# Substitutions in a nanobody against a ditrysian chemosensory protein

A lone tyrosine lies in the site considered here, on a helix near the end of a chemosensory protein from Ditrysia. The rest of the site comprises other helical residues, both hydrophobic and charged, and a short terminal loop.

The target sequence is: MRSWLICLCVLTVVVTCHSQAPNRYENFNADAIIQNDRILLAYYKCVMDKGPCTRDGKNFKRVLPETLATACGRCNPKQKTIVRKLLLGIRSKSEPRFLELLDKYNPDRSNRDALYAFLVTGN

The starting nanobody sequence is: EVQLVESGGGLVQPGRSLTLSCAASGFNPDRITLGWYRQAPGKQRELVAAILGGMIYYADSVKGRFTISRDNAKNSIYLQMNSLRPEDTALYYCAAFDHLTQRRYWGQGTQVTVSS

Predicted complex (target, then binder):
């Protein structure tokens, strides 16, 4: 799935493109999320279309298709840590839910070895 | 306290097998990646294999020849190394990575030498 570039004109007089996508999740408090079972479950439900999303939840959900397809290949170090903590947090509470999430966003399993390498190595 | 103790290294002939063991203590096994790194003389340390739950990683250079496994009851991991080559000669380290704290821990290493 291709990322959407949102063109935003502050003045709205002429079409202007704001090339920066609203994928600003680097300020997530991933530790707070993964240490609260209700919050972590809400994030899982958000990304699985089984519940509402907060703004941060929408931002995380938006990056999942590319993140899983590239094994976070375009992530910077902060983004890698956040994604890894959230996905492994979900797995630690329910491996079946984790596997369902992977199947939703990587249904052909074509990149599973690279994704597992990303998740387990901490690199 | 976190401790990693490797054993099982040695001198073997090419084509033979060797099993490394690592006793890991002071960890929550559900949050910690356990694995094996190796460092040959003059080379950078490289990840060989790692395991977290049902997720396993192998480096391409060892895939199909090495098998990582875990015994949760003994808090131990193993590296079964088959069809050993001279290029596998290295100091092998057991390692742990705690995804919550982002800390990595190392054992002292066990030498594997593959030589005809």
């Amino acid at each position: 799935m291709r990322s959407w570039l949102i063109c935003l004109c502050v003045l709205t007089v002429v079409v202007t493109c704001h090339s920066q996508a609203p994928n600003r999740y680097e300020n997530f408090n991933a530790d707070a999320i993964i240490q609260n079972d209700r919050i972590l479950l809400a994030y899982y439900k958000c990304v699985m279309d089984k519940g509402p999303c907060t703004r941060d939840g929408k931002n995380f959900k938006r990056v999942l298709p590319e993140t899983l397809a590239t094994a976070c290949g375009r992530c910077n170090p902060k983004q890698k840590t956040i994604v890894r903590k959230l996905l492994l947090g979900i797995r630690s509470k329910s491996e079946p839910r984790f596997l369902e999430l992977l199947d939703k966003y990587n249904p052909d399993r074509s990149n599973r070895d690279a994704l597992y390498a990303f998740l387990v190595t901490g690199n | 306290e976190v401790q990693l103790v490797e054993s099982g290294g040695g001198l073997v002939q090419p084509g033979r097998s060797l099993t490394l063991s690592c006793a890991a203590s002071g960890f929550n096994p559900d949050r910690i990646t356990l694995g094996w790194y190796r460092q040959a003389p003059g080379k950078q340390r490289e990840l060989v294999a790692a395991i977290l739950g049902g997720m396993i990683y192998y480096a391409d250079s060892v895939k199909g020849r090495f098998t990582i496994s875990r015994d949760n009851a003994k808090n131990s991991i193993y590296l079964q190394m088959n069809s050993l080559r001279p290029e596998d000669t290295a100091l092998y380290y057991c390692a742990a990575f705690d995804h919550l704290t982002q800390r990595r821990y190392w054992g002292q290493g066990t030498q594997v030498t593959v030589s005809s």

All structures and binding effects described here are predicted by computation, and none has been measured. Residues are numbered sequentially along each chain, without an antibody numbering scheme. Each design is built from and compared with the reference, meaning the best design so far.

## R104S

In the starting nanobody, R104 of CDR3 donates a hydrogen bond to the backbone of target T121. With serine in its place, the design comes out level in the prediction. S104 makes no lasting contact, which suggests that the bond is dispensable. The start remains the reference.

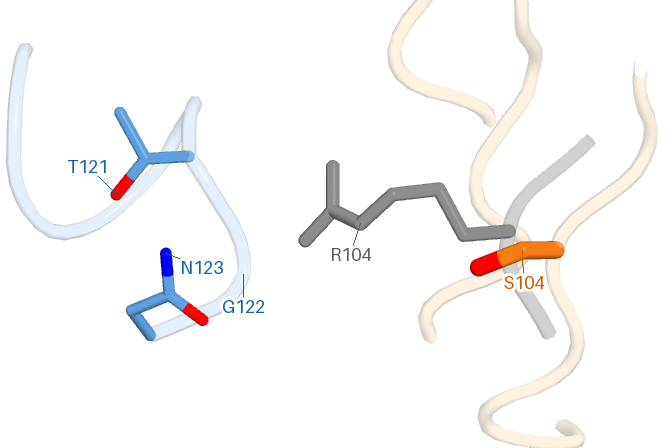
R104S beside target T121, G122 and N123, with the old side chain in gray, the new one in orange and target residues in blue. Throughout, dashed lines are the polar contacts of just the one model drawn; the text follows the consensus of the predictions, so the two can differ.

## G54N

G54 in CDR2, which only grazes target Y116, becomes asparagine. This design comes out ahead in the prediction and becomes the reference. N54 brushes target R91, E95 and Y116, while binder L100 gains contact with target I34. A polar side chain may suit this charged edge, although such light contacts explain little.

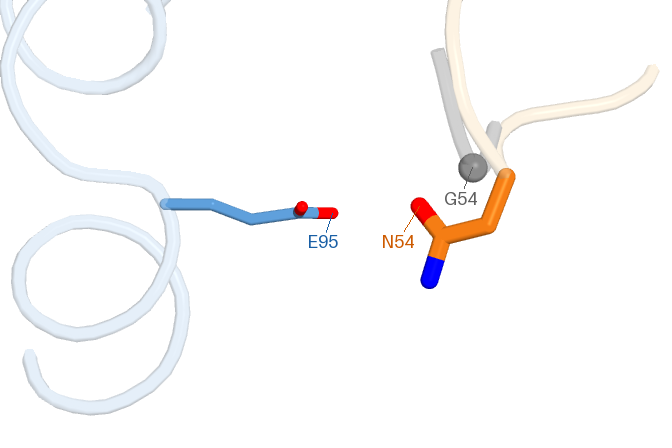
G54N beside target E95.

## G53D and M55L

Aspartate replaces G53, a CDR2 residue just within reach of target R91, and leucine replaces M55, which nestles among target R91, F98, Y116, L119 and V120. The prediction puts the pair behind, and neither is kept. D53 forms a salt bridge with R91 and binder N54 adds a hydrogen bond to it, but L55 misses F98 and L119. The lost hydrophobic contact probably outweighs the polar gains.

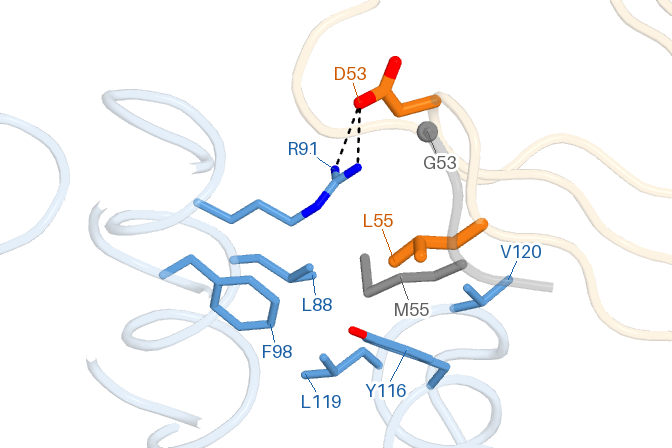
M55L and G53D with target L88, R91, F98, Y116, L119 and V120.

## M55V and L100Y

Here M55, in its pocket by target F98 and L119, becomes valine, while L100 of CDR3, resting against target I34, becomes tyrosine. The design falls far behind in the prediction and is dropped. No reliable binding arrangement emerges, so its contacts cannot be read. Valine may be too short or tyrosine too bulky, but their effects cannot be separated.

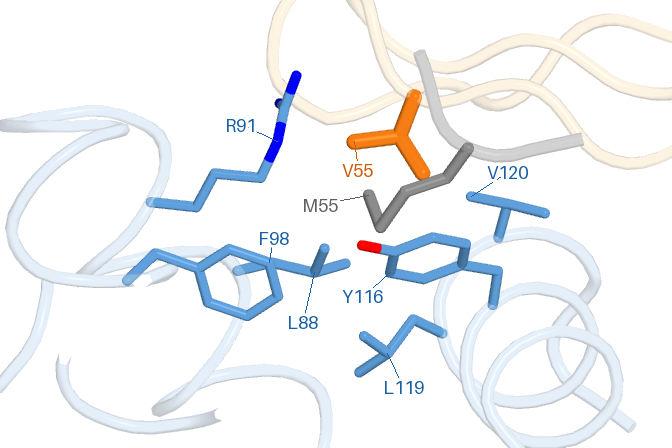
M55V with target L88, R91, F98, Y116, L119 and V120.

## G53W and H99M

Tryptophan takes the place of G53 near target R91, and methionine that of H99, a CDR3 residue lying against target R84 and L88. Together they come out far behind in the prediction, leaving the reference unchanged. W53 meets target R91 and S92, while M99 retains only L88. Despite new polar contacts elsewhere, binder M55, Y57 and L100 lose touch with target L119, T121 and I34, respectively. One or both substitutions seem to shift how the nanobody sits.

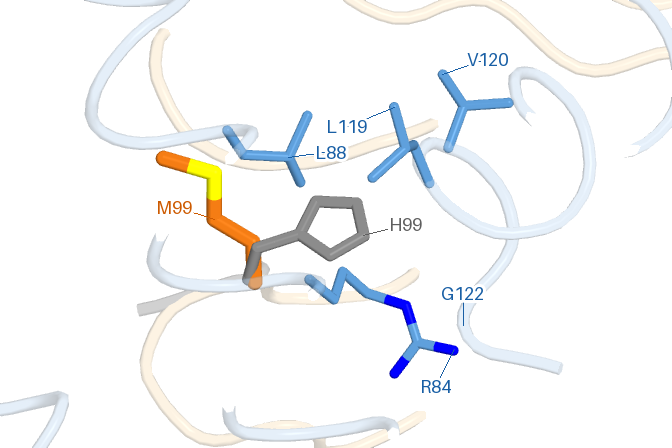
H99M with target R84, L88, L119, V120 and G122.

## H99Q

The same histidine, touching target R84 and L88, is now changed alone to glutamine. This design comes out behind in the prediction and is set aside. Q99 keeps L88 and hydrogen-bonds to the backbone of target L119, but leaves R84. A flat, rigid ring may fill this space better than a flexible amide.

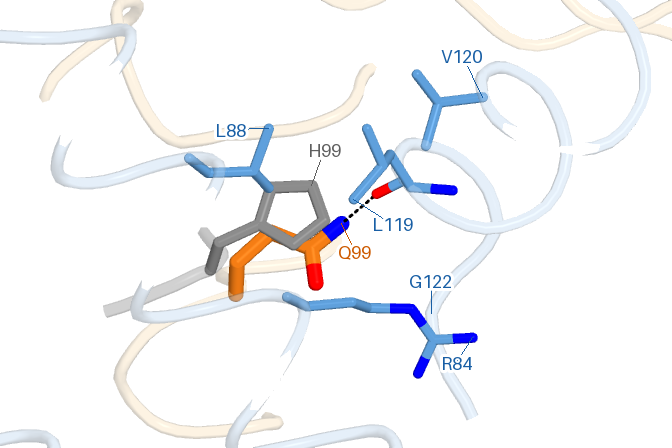
H99Q with target R84, L88, L119, V120 and G122.

## Y57F

Y57 of CDR2 leans on target A117 and T121, and phenylalanine removes only its hydroxyl. The prediction places the design about even with the reference, which stands. F57 touches the same residues, so the hydroxyl appears to contribute little.

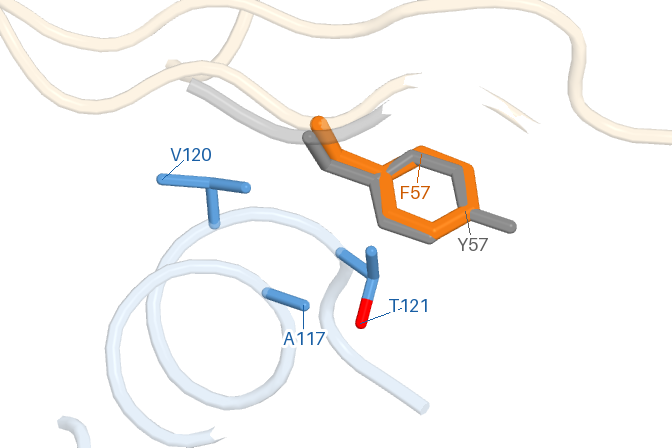
Y57F beside target A117, V120 and T121.

## Y57M

Methionine next replaces the whole ring that covers target A117 and T121. In the prediction this design comes out ahead, and Y57M joins G54N in the reference. M57 has the same partners as tyrosine. Its flexibility may let it settle more closely here, but the contacts alone do not explain the gain.

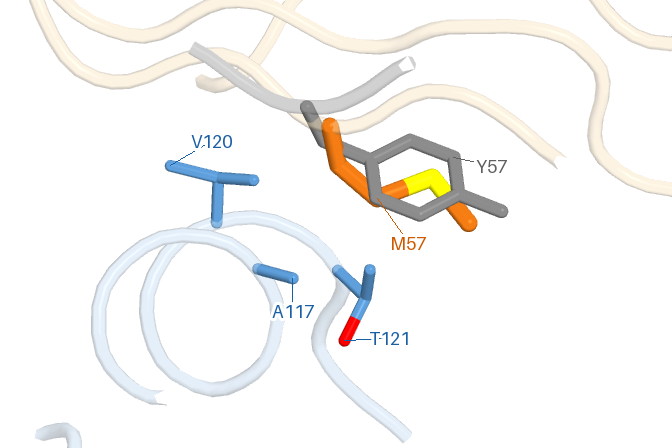
Y57M beside target A117, V120 and T121.

## T33S

T33 in CDR1 rests against target V120 and hydrogen-bonds to its backbone. Serine, which keeps the hydroxyl but lacks the methyl group, lands far behind in the prediction and is not retained. S33 preserves both interactions, yet binder M55 loses target L119 and binder M57 loses target T121, as other contacts form elsewhere. The branched threonine plausibly holds the surrounding interface in register.

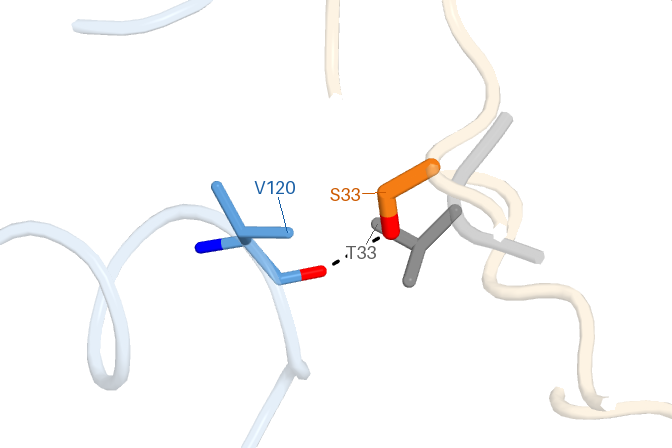
T33S beside target V120.

## N28T

N28, a CDR1 residue with no persistent target contact, becomes threonine. The design is neither ahead nor behind in the prediction, and the reference keeps asparagine. T28 also stays clear of the target, as expected for a position outside the interface.

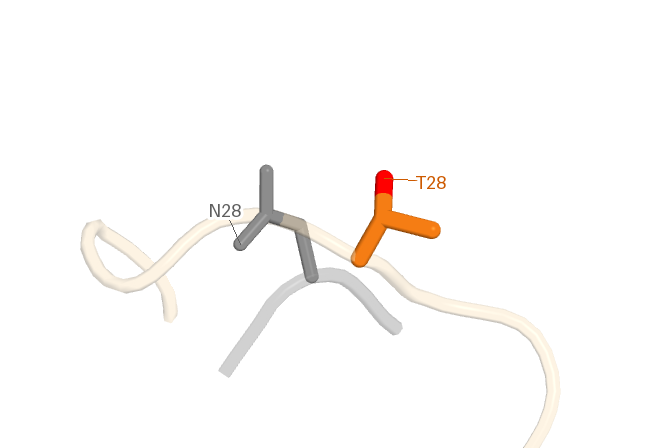
N28T, with no target residue near enough to be drawn.

## L52F

L52 of CDR2 lies against target L88 and V120. Exchanging it for phenylalanine puts the design far behind in the prediction, so leucine stays. F52 keeps V120 but trades L88 for target R91, and binder M55 again loses target L119. Several new contacts nearby do not compensate. The ring is probably too large for the space that leucine occupies.

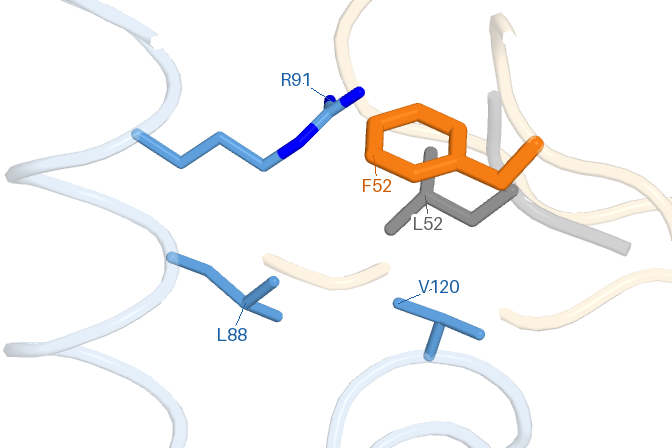
L52F with target L88, R91 and V120.

## L52R

Arginine is substituted for the same leucine beside target L88 and V120. This design also comes out far behind in the prediction and is discarded. The complex cannot be modelled with confidence. A likely cause is a long, positively charged side chain forced into a hydrophobic spot close to target R91.

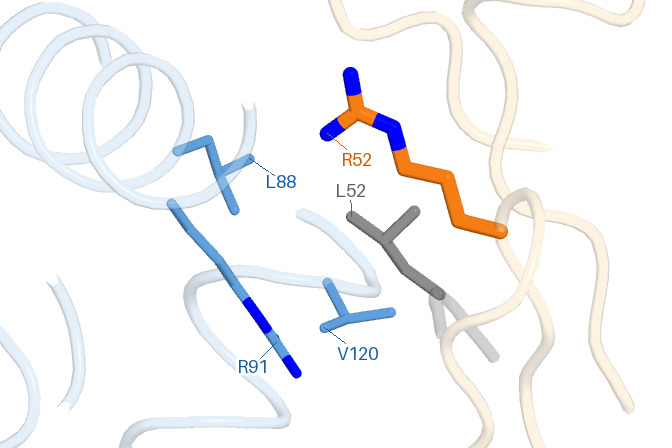
L52R with target L88, R91 and V120.

## R31F and I32T

Neither R31 nor I32 of CDR1 contacts the target steadily, and they become phenylalanine and threonine. The pair comes out ahead in the prediction, and both substitutions enter the reference. F31 spreads across target I34, L88, G89 and S92, whereas T32 remains unengaged. Binder Q102 gains a hydrogen bond to target T81, and binder M57 loses target T121. Covering a largely nonpolar patch with a ring is the likeliest benefit, although an indirect contribution from T32 cannot be excluded.

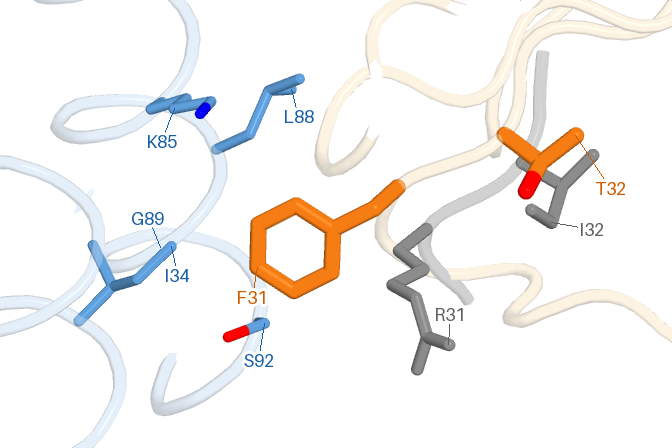
R31F and I32T with target I34, K85, L88, G89 and S92.

## M57Y

Binder M57, now touching only target A117, is returned to tyrosine. The result is roughly a tie in the prediction, and methionine is retained. Y57 recovers target T121 to no evident benefit. The earlier advantage of methionine therefore seems to depend on the rest of the interface.

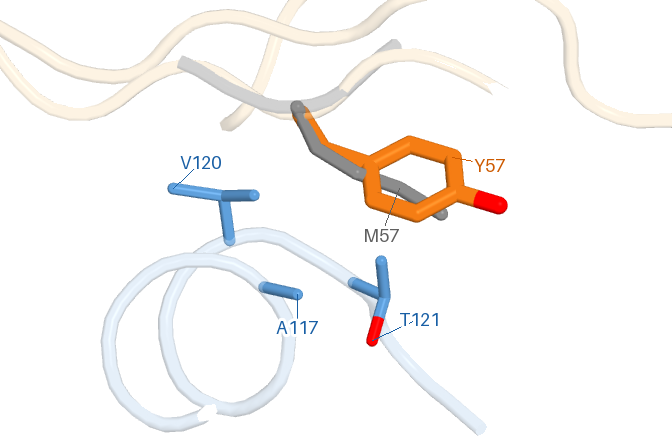
M57Y beside target A117, V120 and T121.

## A50G and F97D

A50 of CDR2, which skims target V120, becomes glycine, and F97 of CDR3, which lies on target G122, becomes aspartate. The design comes out level in the prediction and is not carried forward. G50 and D97 touch those partners only lightly. Binder M57 and H99 pick up contacts with V120, and H99 with target R84, while binder L52 loses V120 and Q102 its hydrogen bond. These shifts may offset one another.

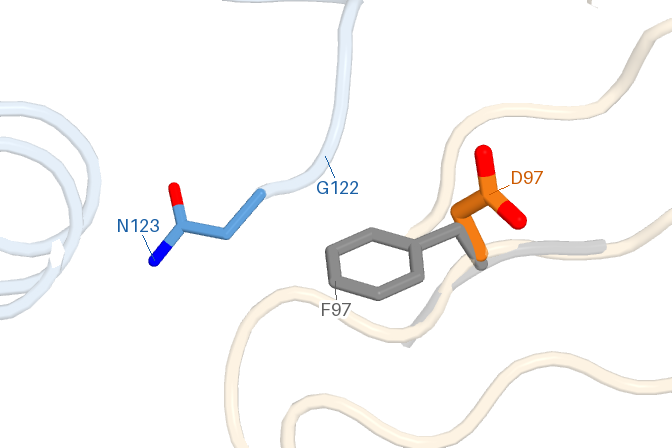
F97D beside target G122 and N123.

## G53D

Binder G53, at the fringe of target R91, again becomes aspartate, this time with M55 intact. The prediction shows no real change, and the reference keeps glycine. D53 forms its salt bridge with R91, and binder N54 hydrogen-bonds to the same arginine. The cost of removing water from these charges may cancel their attraction. Although the reference has changed since, this points to M55L as the liability in the earlier pair.

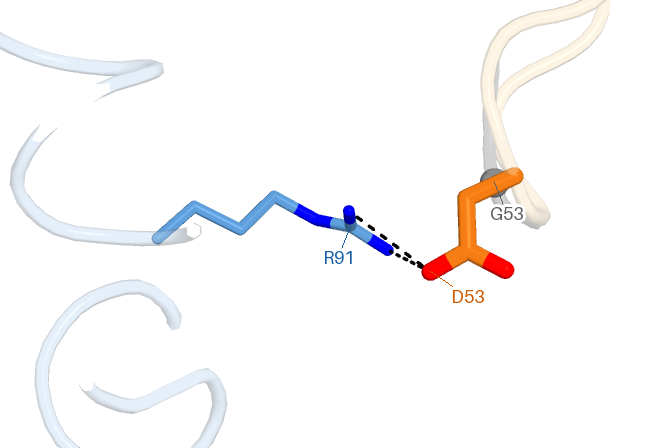
G53D beside target R91.

## F31G and N54D

Glycine replaces F31, which covers target I34, L88, G89 and S92, and aspartate replaces N54, which in this reference hydrogen-bonds to target E95. The combination comes out behind in the prediction and is rejected. G31 has no stable contact, binder D30 loses S92, and D54 brings a negative charge close to that of E95. Both the uncovered patch and the repulsion are plausible costs, in unknown proportion.

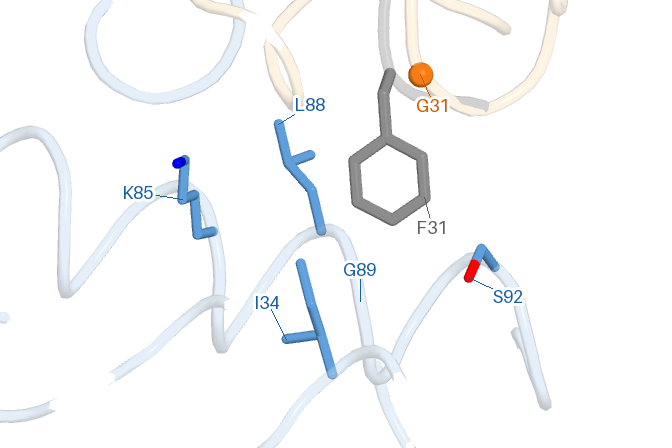
F31G with target I34, K85, L88, G89 and S92.

## M55F

Phenylalanine replaces M55 in the pocket lined by target R91, F98, Y116, L119 and V120. The prediction places this design behind, and methionine stays. F55 reaches all the same residues, and binder M57 regains target T121, so lost contacts cannot explain the outcome. A rigid ring may conform to the pocket less well than a slender, flexible chain.

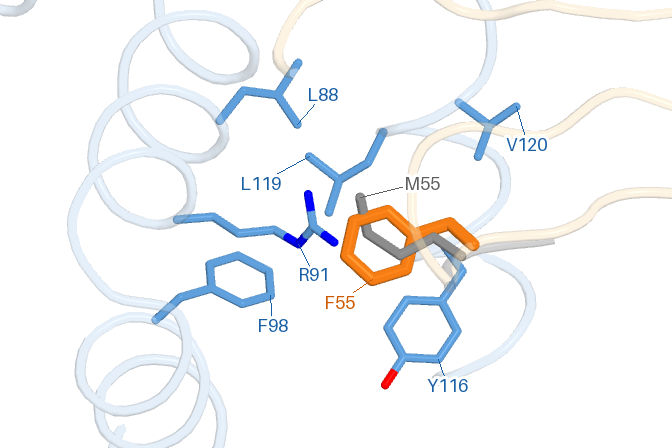
M55F with target L88, R91, F98, Y116, L119 and V120.

## R31F, I32T, G54N and Y57M together

The best design of the series carries these four substitutions. It comes out far ahead of the start in the prediction, and its interface is modelled with confidence.

Its sequence is: EVQLVESGGGLVQPGRSLTLSCAASGFNPDFTTLGWYRQAPGKQRELVAAILGNMIMYADSVKGRFTISRDNAKNSIYLQMNSLRPEDTALYYCAAFDHLTQRRYWGQGTQVTVSS

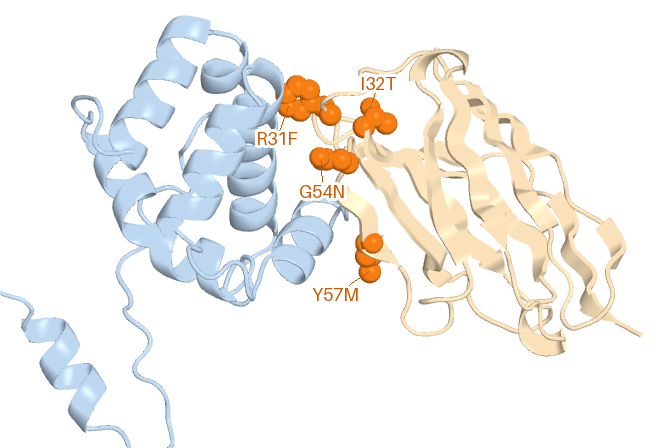
The whole final complex, with the target in pale blue, the binder in pale orange and side chains that differ from the start as orange spheres.

## What the target asks of a binder

The predictions favor closely fitted side chains around target L88, L119 and V120. On the binder, this means threonine at 33 against V120, leucine at 52 beside L88 and V120, methionine at 55 reaching F98 and L119, and histidine at 99 against L88. Around this core they favor an aromatic ring at 31, introduced together with threonine at 32, and a neutral hydrogen-bonding residue at 54 facing target E95. Position 57 accepts methionine or an aromatic ring, while 28, 50, 97 and 104 tolerate the substitutions tried.

The predictions disfavor extra bulk or positive charge at 52, loss of the methyl group at 33, branched or aromatic replacements at 55, and flexible replacements at 99. Tryptophan at 53, aspartate at 54 and tyrosine at 100 are suspect, though each appears only alongside another substitution. An added salt bridge to target R91 brings no predicted gain in binding, and extra polar contacts do not appear to make up for a poorer hydrophobic fit.